Nanobody mutations against a Lactobacillaceae carrier domain-containing protein

The starting design is a nanobody modelled with all three CDR loops against a carrier domain-containing protein from Lactobacillaceae. Every structure and binding outcome here comes from computation, not from measurement.

Target: MMNHTLDFLKNKLLDLGIEEEEIQENSTLAELMLDSTEKVDITLAIKEEFGVTVSLDDDNLTLLKLAKIIDGGQKNE

Starting nanobody: DVQLVESGGGLVQPGGSLRLSCAASESISGIRAIAWYRQGPGEQRELVAVIWSSGGTRYADSVKGRFTISRDNAKNMVYLLMSNLRPEDTAVYYCNRGPNAPWGQGTQVTVSS

Folding the sequences together gives this model.
Amino acid sequence: MMNHTLDFLKNKLLDLGIEEEEIQENSTLAELMLDSTEKVDITLAIKEEFGVTVSLDDDNLTLLKLAKIIDGGQKNE
Amino acid sequence: DVQLVESGGGLVQPGGSLRLSCAASESISGIRAIAWYRQGPGEQRELVAVIWSSGGTRYADSVKGRFTISRDNAKNMVYLLMSNLRPEDTAVYYCNRGPNAPWGQGTQVTVSS
């Protein structure tokens, strides 16, 4: 069973050129070595797909935690 | 996979400088990010500096203002220029594309007090 939000995030990271072995639920944004341009691109993609504005400034966020933030934001809208 | 080979380590006195080299087996122009890591005696490996293909850089707080990462795509090289070295900078230094990519042998830097 796949989480749609996690699947979206993984596909976006793959499109940015991040290697599949680096993309895990417990991967932090720091471990993914995202630059500022990539963070903006991901933030815009999340807004477009889910209607949610998120900050990627906390490098300790994991992909799983980010997905939960996105899903929680949709709930209030 | 691109192999990355570290070199340029050695013994230096506190306050000294050293430049590490990271030689790639293939072109690095298509590699989005390359980083230097270090592992001191009995410590976990830690990220030291990142350089992106865009030319952007980021440093750990412990090395800001003292270390400079750079890349030379024509030579397939990434460098770490270390200045004002301290005993706590003593470690094996590694370059890699991410924590889950294969690790090289590293290069030993020893700062003797």

Numbering runs sequentially along each chain rather than by an antibody scheme. In CDR1, R32 reaches the target's L32, M33 and E38. In CDR2, V50 and W52 meet target M33, while R58 pairs with target D59. CDR3 faces the target's acidic E19, E21, E22 and E31. All mutations are in the nanobody, and each mutant is compared with its parent, the best design so far.

What happens with R32→K, W52→F and G56→S? R32 touches target I18, hydrogen-bonds to the L32 and M33 backbone and forms a salt bridge with E38. W52 hydrogen-bonds to the target's M33 backbone and lies against M33, L34 and D35. G56 has no consistent contact.

Prediction: The mutant is expected to be a weaker binder and cannot be placed reliably. Lysine offers fewer hydrogen-bonding options than arginine, and phenylalanine lacks tryptophan's ring NH, so either could contribute.

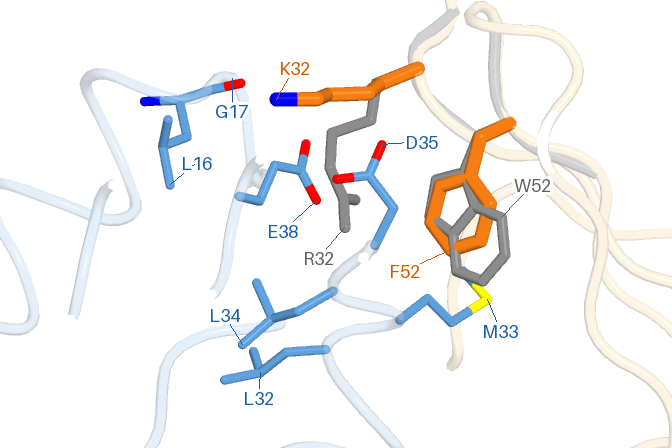
R32→K and W52→F near target L32, M33 and E38, overlaid on the parent's pose, with old side chains gray, new ones orange and target residues blue. The close-ups each come from a single predicted structure, whose polar contacts are dashed; the text goes by what most predictions agree on, which may be fewer bonds.

What does G98→L do in CDR3, where the glycine only grazes target E22 and M33?

Prediction: A weaker binder is expected, with no dependable pose. The loop may lack room for a side chain here, or need a backbone shape that glycine allows.

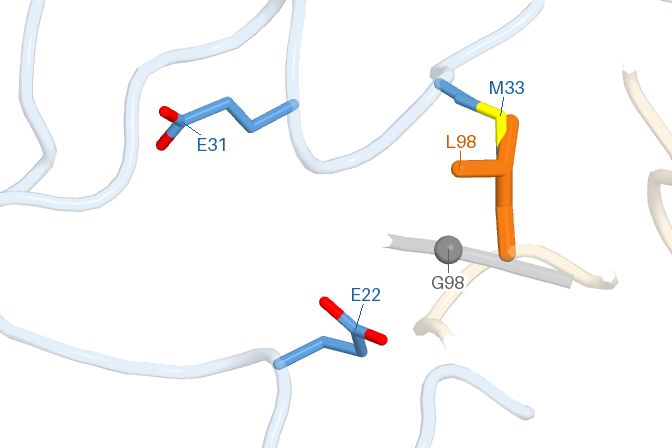
G98→L near target E22, E31 and M33, overlaid on the parent's pose.

How do W52→Y, R97→Y and N100→L fare? W52 bonds to the target's M33 backbone, R97 forms a salt bridge with target E19, and N100 touches and hydrogen-bonds to target E21 and E22.

Prediction: This mutant is expected to be a weaker binder, and its position is uncertain. It changes polar groups at several contacts, so no single cause stands out.

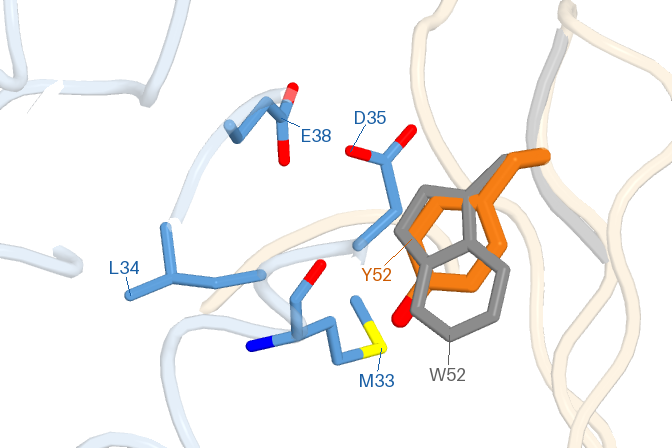
W52→Y near target M33, L34 and D35, overlaid on the parent's pose.

What about G98→E with N100→F? G98 brushes target E22 and M33, and N100 bonds to E21 and E22.

Prediction: The pair is expected to give a weaker binder, without a settled pose. Glutamate may crowd the loop and repel the target's acids, while phenylalanine cannot make asparagine's side-chain hydrogen bonds.

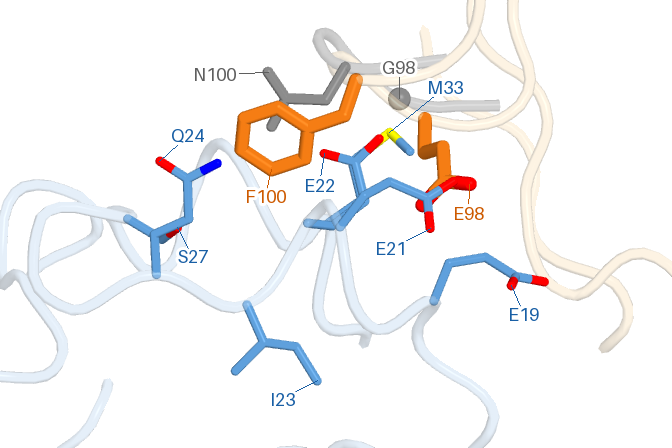
G98→E and N100→F near target E21, E22 and M33, overlaid on the parent's pose.

What follows from A33→P in CDR1, where the alanine has only a glancing contact with target M33?

Prediction: The expected result is a weaker binder with no trustworthy placement. Proline restricts the backbone and removes its NH, which might disturb the neighboring R32.

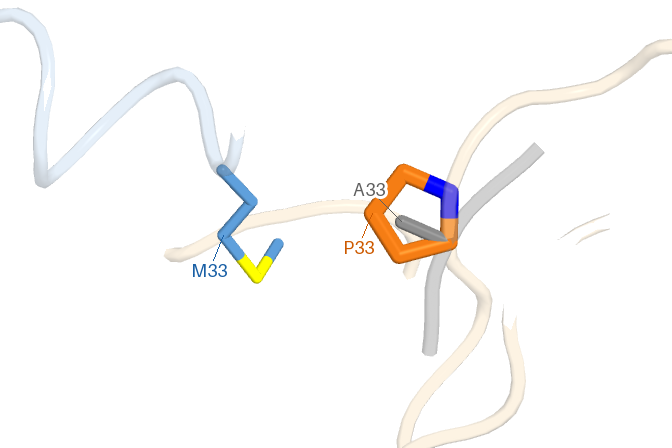
A33→P beside target M33.

How does W52→V with N100→D compare? W52 covers target M33 to D35, and N100 bonds to target E21 and E22.

Prediction: The mutant is expected to be a weaker binder, its orientation unresolved. Valine gives up the broad ring and aspartate brings negative charge toward glutamates, both plausible costs.

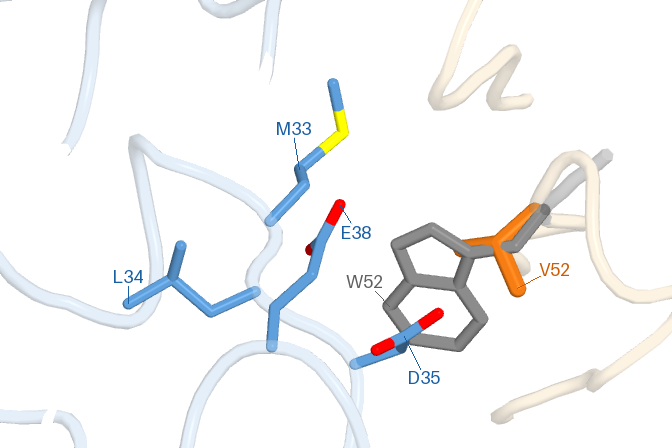
W52→V near target M33, L34 and D35, overlaid on the parent's pose.

What is the effect of V50→F with A101→W? V50 rests against target M33, and the backbone of A101 hydrogen-bonds to target E22.

Prediction: A weaker binder is expected, and no clear pose emerges. Either large ring might be hard to accommodate.

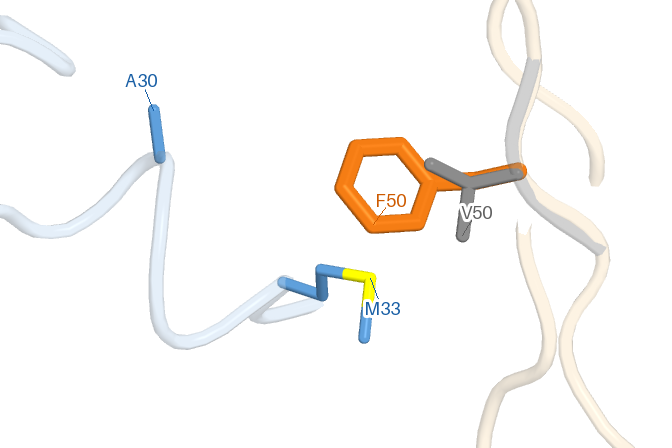
V50→F near target A30 and M33, overlaid on the parent's pose.

What do G98→Y and P99→W do together? G98 skims target E22 and M33, while P99 leans on target E31.

Prediction: They are expected to make a weaker binder that cannot be positioned with confidence. Replacing glycine and proline with bulky rings may reshape CDR3.

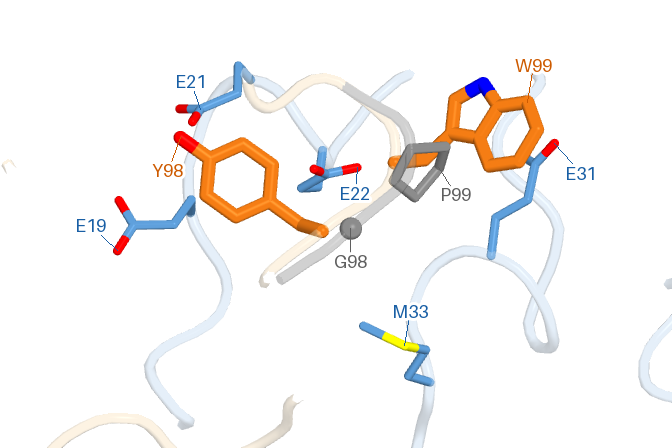
G98→Y and P99→W near target E22, E31 and M33, overlaid on the parent's pose.

Where do R32→K, V50→M and W52→S lead? All three original residues contact target M33, and R32 also pairs with target E38.

Prediction: This combination is expected to be a weaker binder, with an ill-defined pose. The grip around target M33 probably suffers, though the mutations cannot be separated.

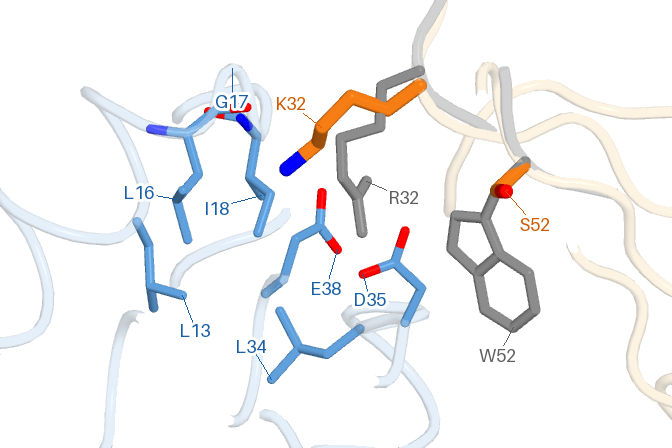
R32→K and W52→S near target L34, D35 and E38, overlaid on the parent's pose.

What happens with R58→Y and A101→H? R58 forms a salt bridge with target D59 but sits near the like-charged target K39. A101 bonds to target E22 through its backbone.

Prediction: The mutant is expected to be a much stronger binder and becomes the parent. H101 keeps the backbone bond, hydrogen-bonds to target E19 and E22, and nestles against E19, E21 and E22, while N100 loses a hydrogen bond to E22. Y58 makes no lasting contact. Histidine's new bonds, relief of repulsion from target K39, or both could explain the gain.

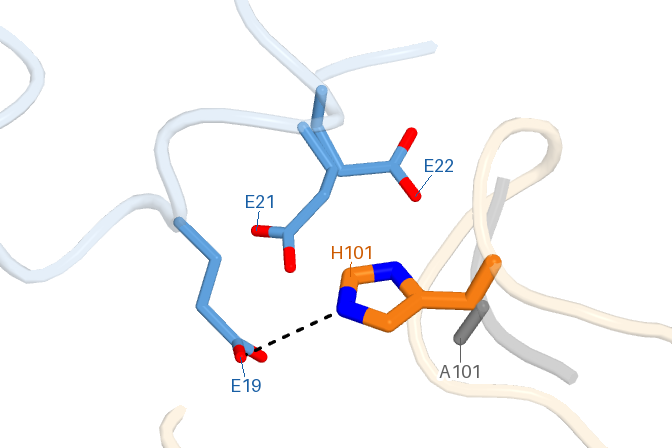
A101→H beside target E19, E21 and E22.

What does N100→Y do? In this parent, N100 hydrogen-bonds to the target's E21 backbone, touches E22 and bonds to it through its own backbone.

Prediction: A stronger binder is expected, and Y100 is carried forward. It loses the bond to target E21, retains the backbone bond to E22 and lies across E22 and Q24. Nanobody A33 also settles against target M33. The ring's broader contact probably outweighs the lost bond.

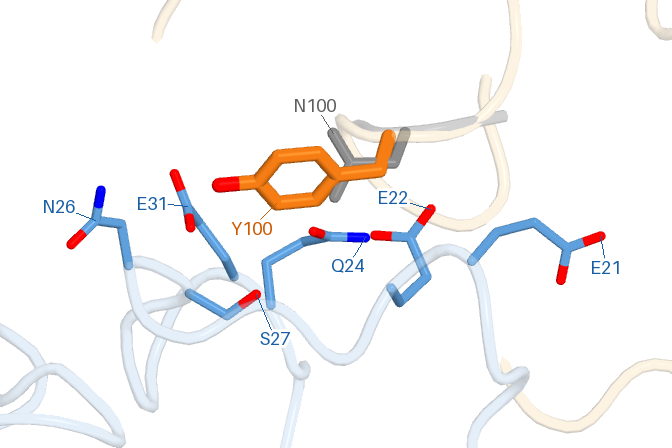
N100→Y beside target E21, E22 and Q24.

How do V50→I, S54→Y and Y58→K fare? V50 touches target M33, whereas S54 and Y58 have no regular partner.

Prediction: Together they are expected to give a stronger binder, and all three enter the parent. I50 stays against target M33, Y54 hydrogen-bonds to D35, and K58 restores the salt bridge with D59 with no close approach to K39 evident. Each suits its partner chemically, but their shares of the gain are unknown.

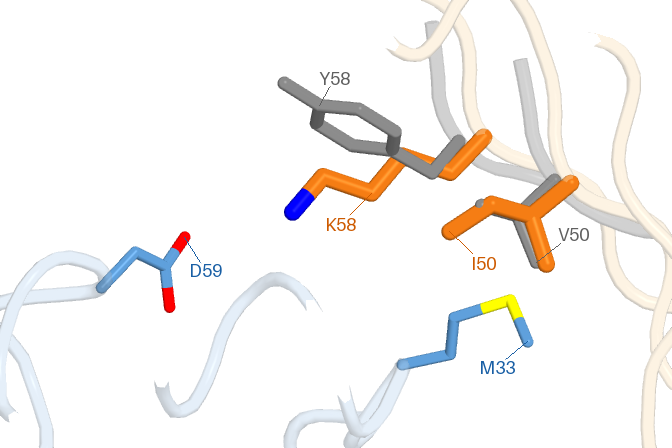
V50→I and Y58→K with target M33 and D59.

What about R32→Y, W52→Y and P99→E? R32 now touches target G17 as well as I18 and keeps its bonds to L32, M33 and E38. W52 contacts target M33 and D35, and P99 contacts target E31.

Prediction: The mutant is expected to be a much weaker binder, lacking a reliable pose. It removes the charge that pairs with target E38, shrinks the ring at 52 and puts an acid near target E31, any of which could hurt.

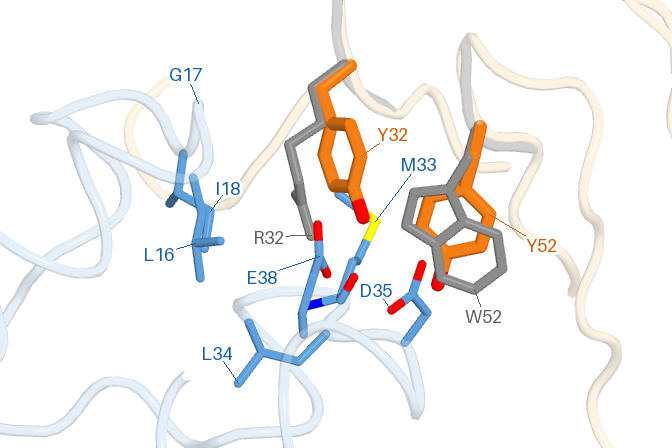
R32→Y and W52→Y near target I18, M33 and E38, overlaid on the parent's pose.

How does H101→K compare? H101 sits against target E19, E21 and E22, hydrogen-bonding to E19 and E22.

Prediction: Lysine is expected to make a weaker binder. It forms salt bridges with target E19 and E21 and keeps the backbone bond, but loses the side-chain bond and close fit to E22. Nanobody Y54 and Y100 gain contact with target D35 and E21, respectively. Histidine's fit seems to matter more than added positive charge.

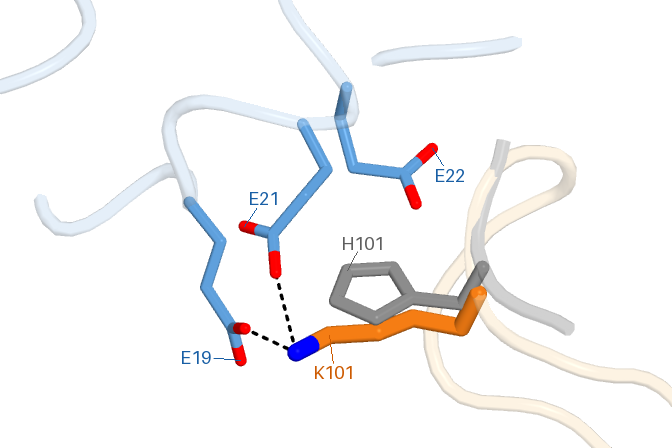
H101→K beside target E19, E21 and E22.

What results from R32→S, I50→S and Y100→L? R32 bonds to target L32, M33 and E38, I50 touches M33, and Y100 covers E22 and Q24.

Prediction: A much weaker binder is expected, with no stable placement. Every replacement is smaller, so contact may be lost across all three loops.

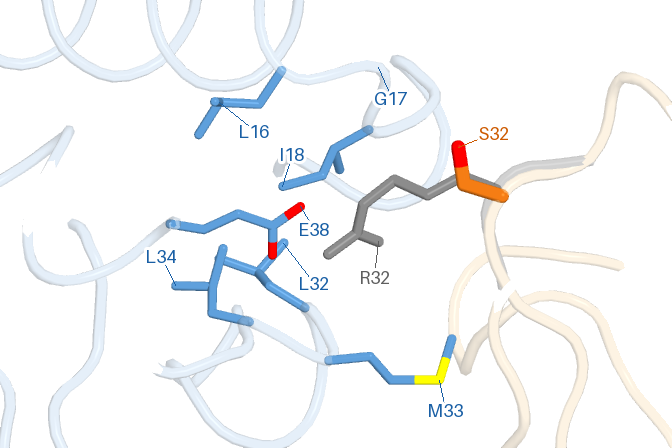
R32→S near target I18, L32, M33 and E38, overlaid on the parent's pose.

What is the effect of R32→G, I50→R and Y54→N? R32 pairs with target E38, I50 meets M33, and Y54 bonds to D35.

Prediction: This mutant is expected to be a much weaker binder, and its pose is undetermined. Losing the side chain at 32, placing charge against methionine and shortening the reach to target D35 are all possible causes.

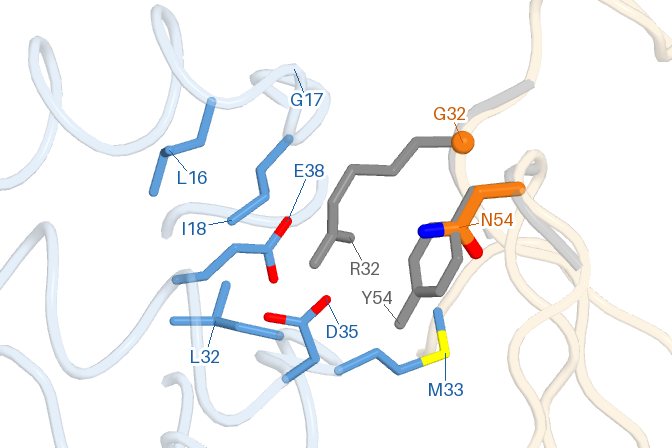
R32→G and Y54→N near target M33, D35 and E38, overlaid on the parent's pose.

What does P99→K do, where the proline rests on target E31?

Prediction: The expected outcome is a much weaker binder. K99 still touches target E31 and adds a salt bridge to it and a backbone bond to E22, while nanobody K58 comes near the like-charged target K39. These contacts hardly explain so large a loss; proline's rigidity may hold CDR3 in shape.

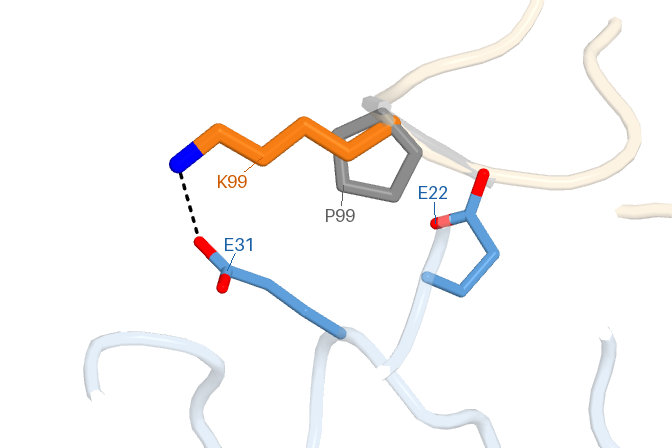
P99→K beside target E22 and E31.

How does G98→H fare, given glycine's faint contact with target E22 and M33?

Prediction: It is expected to be a much weaker binder, with no credible pose. As with the other replacements here, limited space or a need for glycine's flexibility is the likely reason.

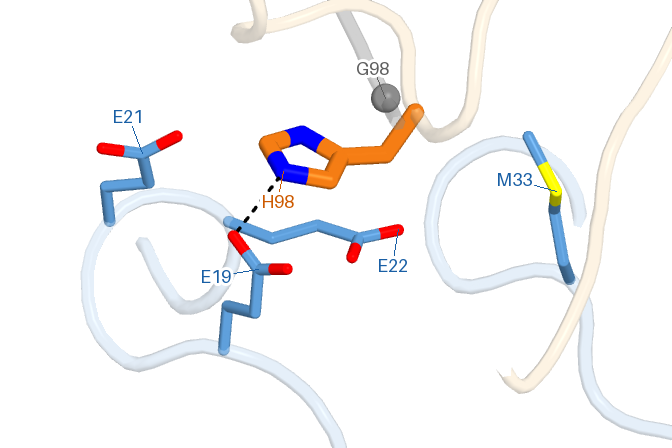
G98→H near target E19, E22 and M33, overlaid on the parent's pose.

What happens with H101→Y, replacing the ring that touches target E21 and bonds to E19 and E22?

Prediction: Tyrosine is expected to give a much weaker binder. It keeps the hydrogen bond to target E19 and the backbone bond to E22, but loses the side-chain bond to E22 and contact with E21. Elsewhere, Y100 gains a bond to target N26, R32 leaves target G17 and K58 nears target K39. The longer ring may fit the glutamate cluster less well.

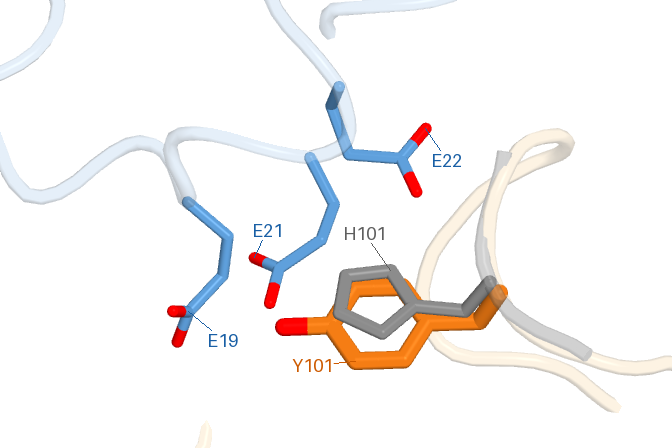
H101→Y beside target E19, E21 and E22.

The best design overall carries V50→I, S54→Y, R58→K, N100→Y and A101→H. It is expected to be a much stronger binder than the start, although its modelled interface is only moderately certain.

Final nanobody: DVQLVESGGGLVQPGGSLRLSCAASESISGIRAIAWYRQGPGEQRELVAIIWSYGGTKYADSVKGRFTISRDNAKNMVYLLMSNLRPEDTAVYYCNRGPYHPWGQGTQVTVSS

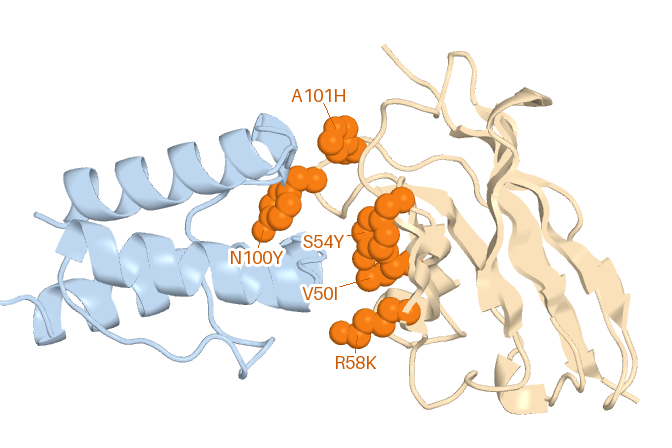
The final complex, with the target pale blue, the nanobody pale orange and side chains that differ from the start shown as orange spheres.

The predictions favor a binder that surrounds target M33 and offers well-fitted partners to the acidic residues on either side. Around M33, they favor a small A33, a branched hydrophobic I50, and the hydrogen-bond donors R32 and W52, with R32 also pairing with target E38. Every mutant replacing R32 or W52 is predicted to be weaker, though neither was changed alone. Y54 and K58, introduced together with I50, supply partners for target D35 and D59.

In CDR3, the favored arrangement is a positive R97 for target E19, a tyrosine at 100 across E22 and Q24, and a compact histidine at 101 bonding to both E19 and E22. The predictions argue against proline at 33, against replacing G98 or P99, and against adding lysine at 99 or 101 merely because the target is acidic.